Researcher: We have an antibody Fv and its target, the twitching motility protein PilT from Actinomycetota.

Target: MSLVLDAGALLAIDRRDRQVGAILRVAQQERIAVRTSPAAVAQVWRHGARQAQLAKILAGVAAPPLDLETGRRLGALLGVAGGSDVVDAHVASLARADDRVLTSDPDDLRDLLDALAVEADVVRV

Starting Fv: VH: QVQLQQPGTELVKPGASVKLSCKASGYDIEDRIHHWVKQRPGQGLEWIGHIWPIFDIINYNEKFKRMATLTVDKSSSTAYMQLSSLTSEDSAVYYCARIPLGRIRGDGYWGQGTSVTVSS VL: EIQMTQTTSSLSASLGDRVTISCRASQDISKYLNWYQQKPDGTVKLLIYYASNLGSGVPSRFSGSGSGTDYSLTISNLEQEDIATYFCQQTYNRPLTFGGGTKLEIK

Predicted starting complex, target first:
């Protein structure tokens, strides 16, 4: 089991949200892997000096690249799901069975995970 | 227009293997998940597994994992299921299908099924 | 593995009737449920997906409802072409599983 963060979850970290903070503390204690999309990071990162909490958390988060092969996969996924949000598609594509996807937009992430046939939980933050 | 075409019948001897085909038309076969379903005469439906090659996704029902192998050939737009070491219990109609998962629209297409008869 | 139960294996009704076919899951499946029609020739057609969404080209006299563990398919104004076997299917967890089917006959 691992955690996957969308842009909404990254924003929640930036705001020091209690729910997301508690989830991430448990993940650190249990040595649970955490992943996000570099594109989701780009959506929320503005000033590193003003985003100390986000910077701290991201140091321990894996961010697999969105290379050409990934781009083709995400295009097929979006074609199935009927969406256009590449960043959400990339976030969904990082999830594996029994993972938890932290998102501010659970319906859109659920649709993408259903299209992937991935049995992951979606947690609203 | 989306269609899934399957041959009507296959006759197979006990212990042999068979490779069932499912030809897709009206879309790029790599862009959708394809499922396989078994129906024995007078009985219900059993899900065998599914495949989506572009994501390297293949999942099997554990019951069929030792005998079924799913592949897709993009150049012929055909999904395949190979069944090995067949017994009389494997006599059934086998469907390929695109199954709706959750609330995503645009699926729900079934082939007409291949009737496999295993007899000595 | 999630068991899907259709307790009624066959059903007879008259043209114009309203019939309801029930399906129960062994656990909460959060509306991840499809309904299919299988004609006597073996042809399978999607009727309902996600418990209540009408499949493409499916007449509005078909409807689905339910949540949690209990789901139903309703056919209003029964027509001759509705002679078929009706299956529910959960897509909540692998392996995907089907109900045993309900065979509908017209009196």
């Amino acid at each position: 089991m691992s955690l996957v963060l969308d842009a909404g979850a990254l924003l929640a970290i930036d705001r020091r949200d209690r729910q997301v903070g508690a989830i991430l503390r448990v993940a650190q204690q249990e040595r649970i892997a955490v992943r996000t999309s570099p594109a989701a990071v780009a959506q929320v990162w503005r000033h590193g000096a003003r985003q100390a909490q986000l910077a701290k958390i991201l140091a321990g988060v894996a961010a697999p690249p969105l290379d050409l092969e990934t781009g083709r996969r995400l295009g097929a996924l979006l074609g199935v799901a009927g969406g256009s949000d590449v960043v959400d598609a990339h976030v969904a594509s990082l999830a594996r069975a029994d993972d938890r996807v932290l998102t501010s937009d659970p319906d859109d992430l659920r649709d993408l995970l259903d299209a992937l046939a991935v049995e992951a939980d979606v947690v609203r933050v | 227009q989306v269609q899934l075409q399957q041959p009507g019948t296959e006759l197979v001897k006990p212990g042999a293997s068979v490779k069932l085909s499912c030809k897709a038309s009206g879309y790029d076969i790599e862009d959708r998940i394809h499922h396989w379903v078994k129906q024995r005469p007078g009985q219900g439906l059993e899900w065998i597994g599914h495949i989506w090659p572009i994501f390297d996704i293949i999942n099997y029902n554990e019951k069929f994992k030792r005998m079924a192998t799913l592949t897709v050939d993009k150049s012929s737009s055909t999904a395949y299921m190979q069944l090995s070491s067949l017994t009389s219990e494997d006599s059934a109609v086998y469907y390929c299908a695109r199954i709706p998962l959750g609330r995503i629209r645009g699926d729900g297409y079934w082939g007409q099924g291949t009737s496999v008869t295993v007899s000595s | 593995e999630i068991q899907m139960t259709q307790t009624t294996s066959s059903l007879s009704a008259s043209l114009g009737d309203r019939v309801t076919i029930s399906c129960r899951a062994s656990q909460d499946i959060s509306k991840y449920l499809n309904w299919y029609q299988q004609k006597p020739d073996g042809t399978v057609k999607l009727l309902i997906y996600y418990a209540s969404n009408l499949g493409s080209g499916v007449p509005s006299r078909f409807s689905g409802s339910g949540s949690g563990t209990d789901y139903s398919l309703t056919i209003s104004n029964l027509e001759q072409e509705d002679i078929a076997t009706y299956f529910c299917q959960q897509t909540y967890n692998r392996p995907l599983t089907f109900g045993g089917g309900t065979k509908l006959e017209i009196k």

How does it sit?

Modeller: Every structure and binding effect here is computed, not measured. Numbering is sequential along each chain; residues marked HC or LC are the antibody's, and the rest are PilT's. The Fv lies across mostly helical surface. HC Trp52 and HC Phe55 cover a hydrophobic patch around Leu77 and Leu116, while HC Asp56 pairs with Arg73. HC Arg103 pairs with Asp111, and LC Tyr32 hydrogen-bonds to Asp114.

Researcher: What happens to binding with HC Arg32→Tyr/HC Trp52→Ile/HC Arg103→Lys/LC Asn93→His?

Modeller: It is predicted to get much weaker. The starting design has HC Trp52 against Ala76, Leu77, Val80 and Leu116, and HC Arg103 in a salt bridge. The variant has no reliable pose, so I can't assign blame.

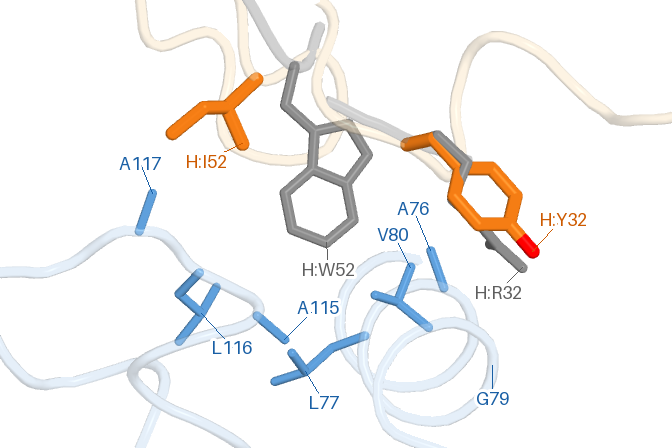
HC Trp52→Ile and HC Arg32→Tyr overlaid on the earlier pose near Leu77 and Val80, with old side chains gray, new ones orange and target residues blue. Throughout, dashed lines are the polar contacts of just the one model drawn; the text counts only contacts that most of the models share.

Researcher: Would it bind better or worse after HC Leu101→His/LC Tyr92→Phe?

Modeller: Far worse, by prediction. HC Leu101 rests on Ala117 and LC Tyr92 grazes Glu119 beforehand. Those modest contacts don't explain why the variant can't be placed with confidence.

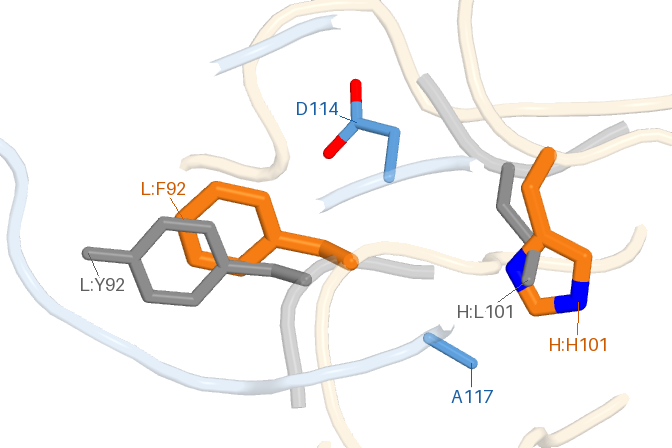
HC Leu101→His and LC Tyr92→Phe, with Asp114 and Ala117.

Researcher: Is binding worse or better with HC Gly102→Ile?

Modeller: Much worse in the model, with no dependable pose. The glycine just brushes Asp114. A bulky side chain may crowd that helix or restrict the loop's backbone.

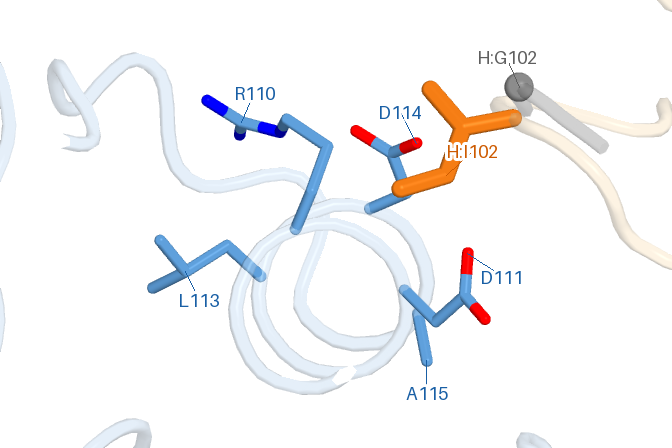
HC Gly102→Ile overlaid on the earlier pose near Asp111 and Asp114.

Researcher: Evaluate the effect of HC Leu101→Arg on affinity.

Modeller: Predicted affinity rises sharply. Arginine keeps the packing on Ala117, adds a salt bridge to Asp114 and hydrogen-bonds to the Val118 backbone. A long, positive side chain seems to suit this acidic stretch. LC Arg94 also gains a salt bridge to Glu119. This becomes the template, the best design so far and the base for further swaps.

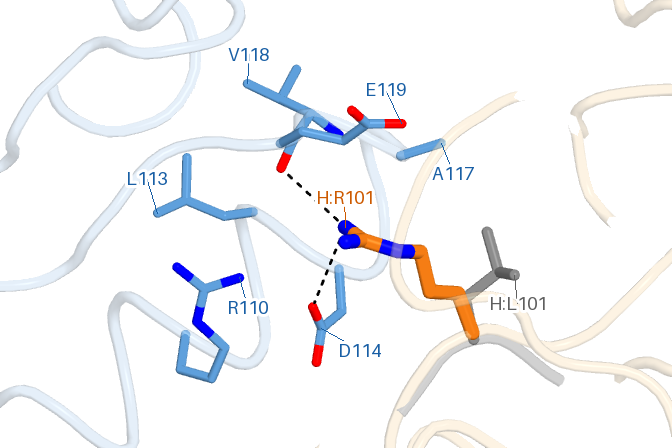
HC Leu101→Arg, with Asp114, Ala117 and Val118.

Researcher: Would you keep or drop HC Arg32→Gln/HC Asp56→Gly/HC Arg101→Leu/HC Ile104→Lys?

Modeller: Drop it; predicted binding suffers. The pose shifts, and HC Lys104 finds Asp108, but the salt bridges from HC 56 to Arg73 and HC 101 to Asp114 disappear. Undoing the arginine probably contributes, given its effect alone.

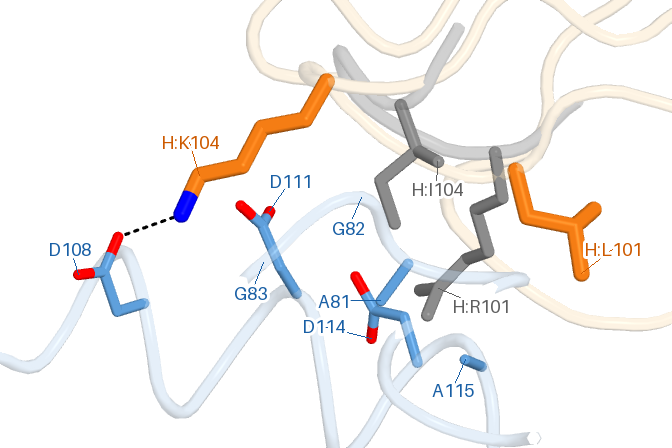
HC Ile104→Lys and HC Arg101→Leu near Asp108 and Asp114, with the old binder laid onto the new pose.

Researcher: What happens with HC Trp52→Phe/HC Phe55→Trp/HC Ile57→Val/HC Ile104→Lys?

Modeller: Predicted binding improves, making this the template. HC Phe52 keeps Ala76, Leu77 and Val80 but gives up Leu116. The larger HC Trp55 retains phenylalanine's contacts, reaches Leu74 and Ser93, and hydrogen-bonds to the Arg73 backbone. HC Lys104 trades packing around Ala115 for a salt bridge to Asp108, while HC Val57 remains peripheral. Together they apparently outweigh HC Asp56 losing its salt bridge.

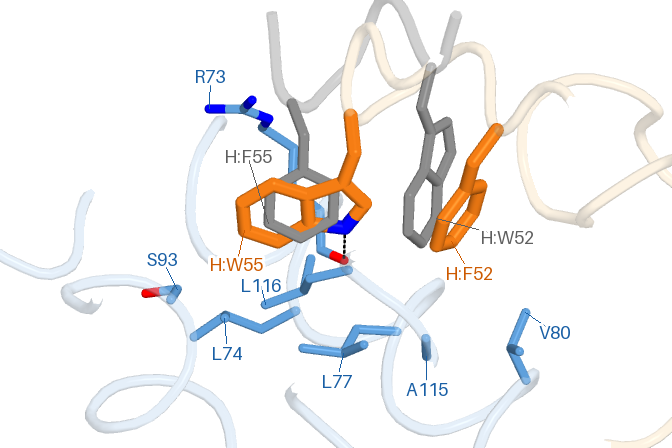
HC Phe55→Trp and HC Trp52→Phe, with Arg73, Leu74, Leu77, Val80 and Leu116.

Researcher: Would it bind better or worse after LC Tyr32→Val?

Modeller: Worse, the model suggests. In this template the tyrosine lies against Arg110 and hydrogen-bonds to Asp111. Valine, short and nonpolar, does neither, and LC Tyr92 loses its hydrogen bond to Arg110 too. The ring's reach seems to matter.

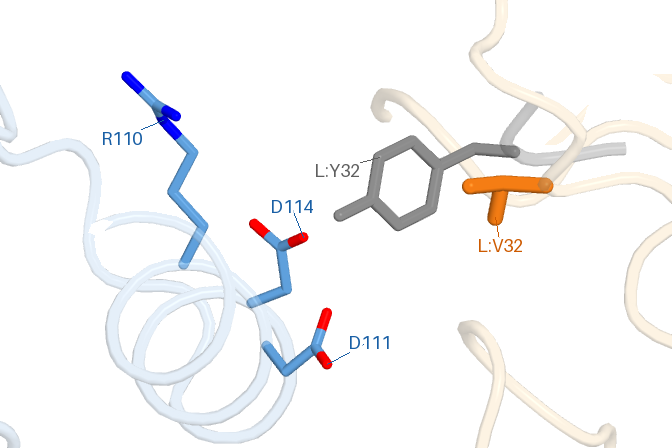
LC Tyr32→Val, with Arg110, Asp111 and Asp114.

Researcher: Is binding worse or better with HC Arg32→Trp/HC Val57→Leu/HC Asp107→Asn/LC Tyr32→Ala?

Modeller: Predicted to be worse. HC Trp32 and HC Leu57 turn glancing contacts into packing, on Gly79 and Val80 and on Leu116 respectively, and HC 107 stays unengaged. But LC Ala32 and LC Tyr92 no longer hold Arg110. That resembles the valine variant, so I suspect the missing tyrosine.

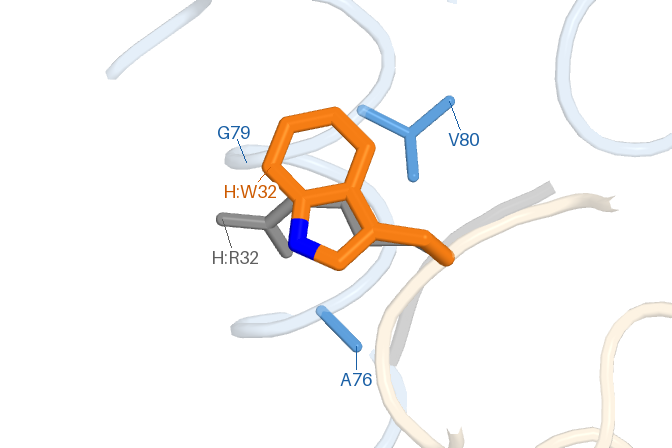
HC Arg32→Trp, with Ala76, Gly79 and Val80.

Researcher: How does HC Phe52→Trp/LC Tyr92→Phe affect affinity?

Modeller: Predicted affinity falls steeply. HC Trp52 regains Leu116, but HC Ile33 loses Ala115, and both LC Phe92 and LC Tyr32 come off Arg110. Tryptophan might crowd the patch alongside HC Trp55, or the LC swap might be responsible; this variant can't separate them.

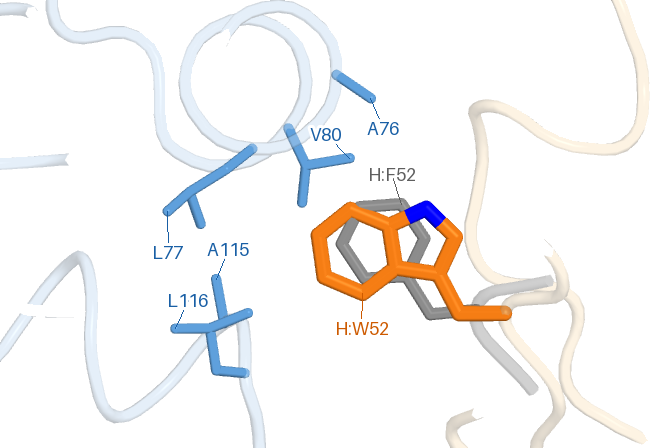
HC Phe52→Trp, with Leu77, Val80, Ala115 and Leu116.

Researcher: Would you keep or drop HC Ile99→Leu?

Modeller: Either way; predicted binding hardly shifts. Neither of these similar side chains makes lasting contact with PilT. The template keeps isoleucine.

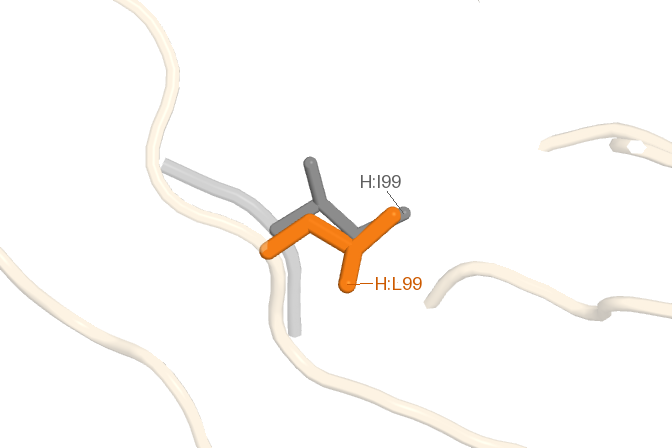
HC Ile99→Leu, with no target residue close enough to draw.

Researcher: What happens if we go with HC Asp107→Asn alone?

Modeller: Nothing much is predicted, so the template stands. Neither residue engages PilT, and removing the charge appears harmless. This swap is therefore an unlikely cause of the loss in the earlier variant containing it.

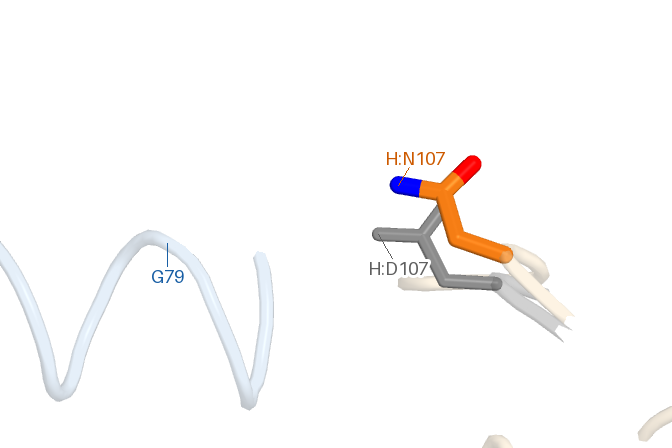
HC Asp107→Asn, with Gly79.

Researcher: Would it bind better or worse after HC Phe52→Leu/LC Tyr32→Lys?

Modeller: Far worse, on these predictions. HC Leu52 only skims Val80 and Ala115, leaving Ala76 and Leu77. LC Lys32 makes a salt bridge to Asp114, but the LC grip on Arg110 goes. One new charge pair apparently can't replace what the two rings provide.

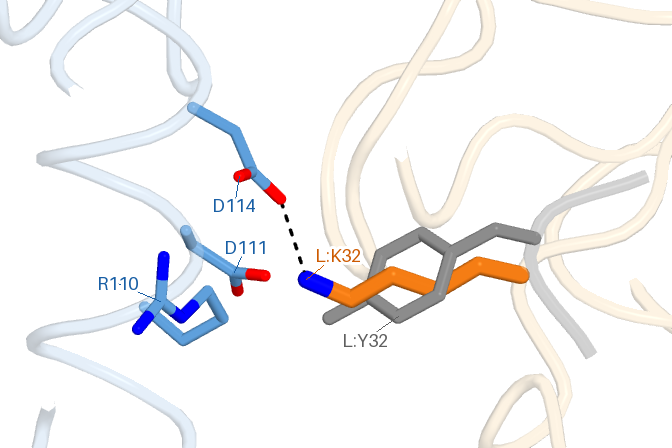
LC Tyr32→Lys, with Arg110, Asp111 and Asp114.

Researcher: Is binding worse or better with HC Arg105→Asn/LC Arg94→Leu?

Modeller: Better in the model, and this becomes the template. HC Arg105 simply rests on Gly82, whereas asparagine packs on Val80 and hydrogen-bonds to the Gly79 and Val80 backbone. A short amide plausibly suits the exposed backbone at this helix end. LC Leu94 gives up a hydrogen bond to Ala117 and a salt bridge to Glu119, while HC Arg101 regains its salt bridge to Asp114. The credit belongs to the pair.

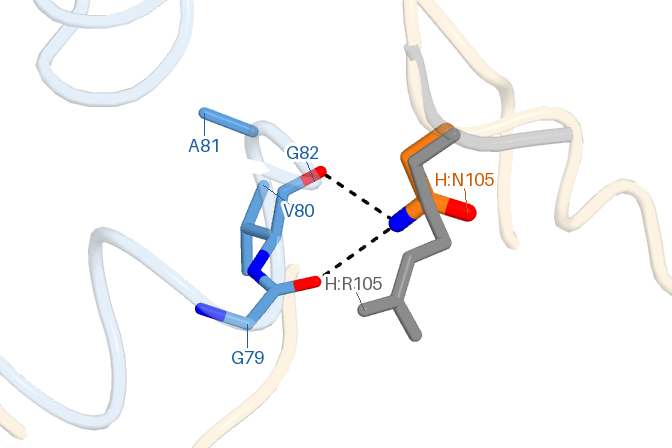
HC Arg105→Asn, with Gly79, Val80, Ala81 and Gly82.

Researcher: Evaluate the effect of HC Ile33→Leu/HC Phe52→Ile on affinity.

Modeller: A large decrease is predicted. HC Ile33 packs on Val80 and Ala115, and HC Phe52 on Ala76, Leu77 and Val80; their replacements make only faint contact. The hydrophobic patch seems to need the right shape as well as nonpolar side chains.

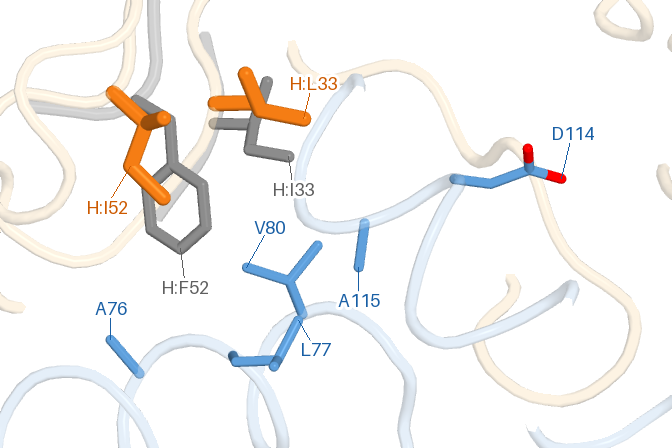
HC Phe52→Ile and HC Ile33→Leu, with Ala76, Leu77, Val80 and Ala115.

Researcher: Would you keep or drop HC Glu30→Tyr/HC Asp31→Gly/HC Arg32→Ser/HC Gly102→Thr?

Modeller: Drop it; binding is expected to weaken. HC 30 stays clear of PilT, and the smaller HC 31 and HC 32 lose their packing on Ala76 and Gly79. HC Thr102 gains a hydrogen bond to the Ala81 backbone, but HC Arg101 loses Asp114. Threonine may displace its neighbours, though it isn't tested alone.

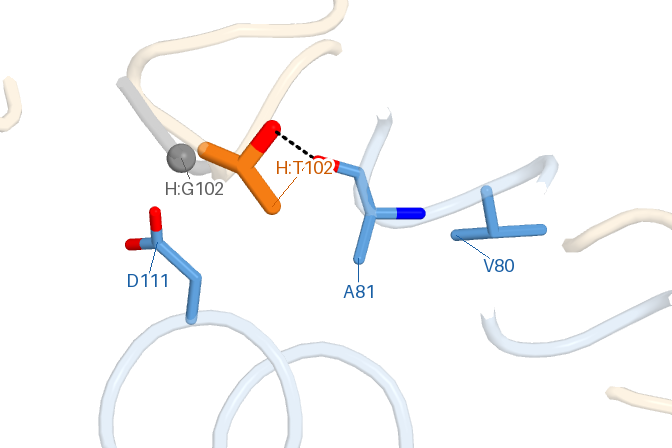
HC Gly102→Thr, with Val80, Ala81 and Asp111.

Researcher: What happens to binding with HC Trp55→Tyr?

Modeller: It is predicted to get much weaker. Tyrosine keeps the hydrogen bond to the Arg73 backbone and the packing on Arg73, Leu77 and Leu116, but misses Leu74 and Ser93. That suggests tryptophan's value lies in filling more of the site with its larger ring system.

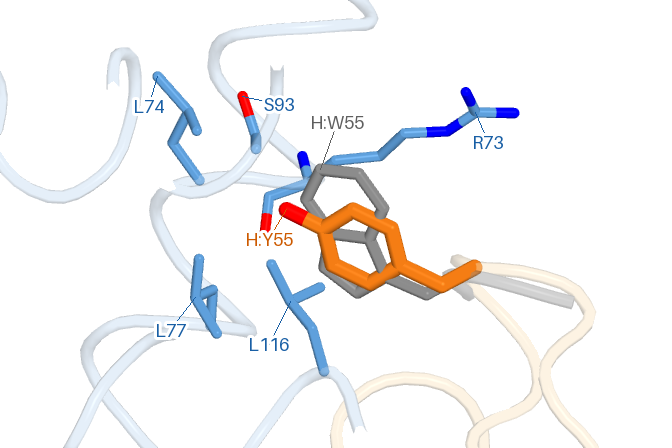
HC Trp55→Tyr, with Arg73, Leu74, Leu77, Ser93 and Leu116.

Researcher: Would it bind better or worse after HC Phe52→His/LC Tyr32→Asp?

Modeller: Far worse, by prediction, with no trustworthy pose to inspect. The swaps put a polar ring where phenylalanine covers Leu77 and Val80, and a negative charge where tyrosine meets Arg110, close to Asp111 and Asp114. Either could be costly.

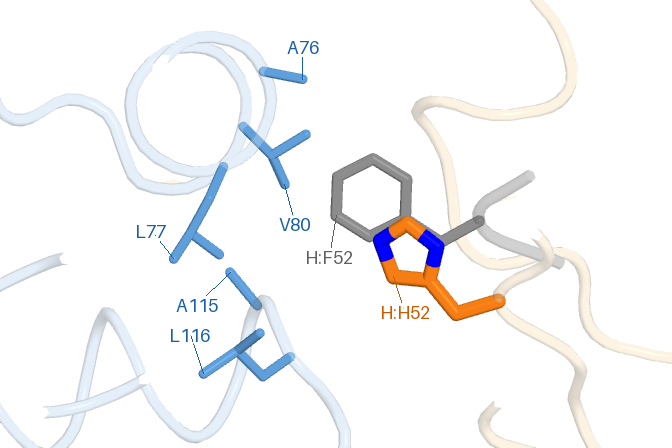
HC Phe52→His, with Ala76, Leu77 and Val80.

Researcher: Which design comes out best overall?

Modeller: The template carrying HC Trp52→Phe/HC Phe55→Trp/HC Ile57→Val/HC Leu101→Arg/HC Ile104→Lys/HC Arg105→Asn/LC Arg94→Leu. It has a confidently modelled interface and is predicted to bind far better than the starting design.

Final Fv: VH: QVQLQQPGTELVKPGASVKLSCKASGYDIEDRIHHWVKQRPGQGLEWIGHIFPIWDVINYNEKFKRMATLTVDKSSSTAYMQLSSLTSEDSAVYYCARIPRGRKNGDGYWGQGTSVTVSS VL: EIQMTQTTSSLSASLGDRVTISCRASQDISKYLNWYQQKPDGTVKLLIYYASNLGSGVPSRFSGSGSGTDYSLTISNLEQEDIATYFCQQTYNLPLTFGGGTKLEIK

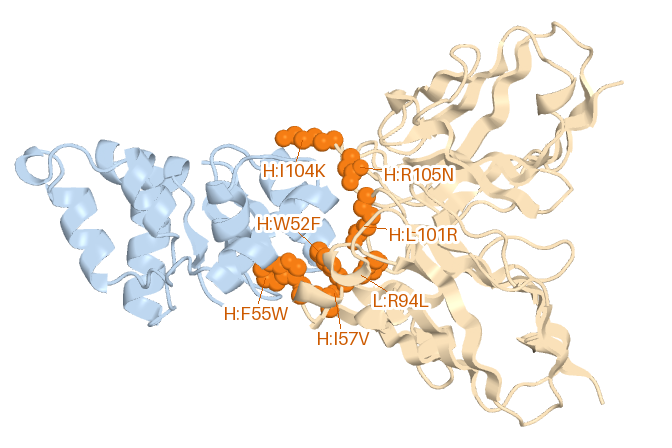
The final complex, with PilT pale blue, the Fv pale orange and side chains that differ from the start as orange spheres.

Researcher: So what does this target want from a binder?

Modeller: The predictions favor close packing on the hydrophobic patch, with positive charge facing the acidic stretch. On the patch, that means tryptophan at HC 55 reaching Leu74 and Ser93, phenylalanine at HC 52 over Leu77 and Val80, and isoleucine at HC 33. Opposite the acids, it means arginine at HC 101 for Asp114, with HC Arg103 and HC Lys104 serving Asp111 and Asp108. HC Asn105 meets the backbone at Gly79 and Val80, and tyrosines at LC 32 and LC 92 hold Arg110.

Single swaps give the clearest support for HC Arg101, HC Trp55, LC Tyr32 and HC Gly102; the other preferences rest on combined swaps or contacts. The predictions argue against shrinking the rings at HC 55 and LC 32 or putting a bulky residue at HC 102, and more tentatively against aliphatic or polar replacements at HC 52. Conservative swaps at HC 99 and HC 107 are expected to change little.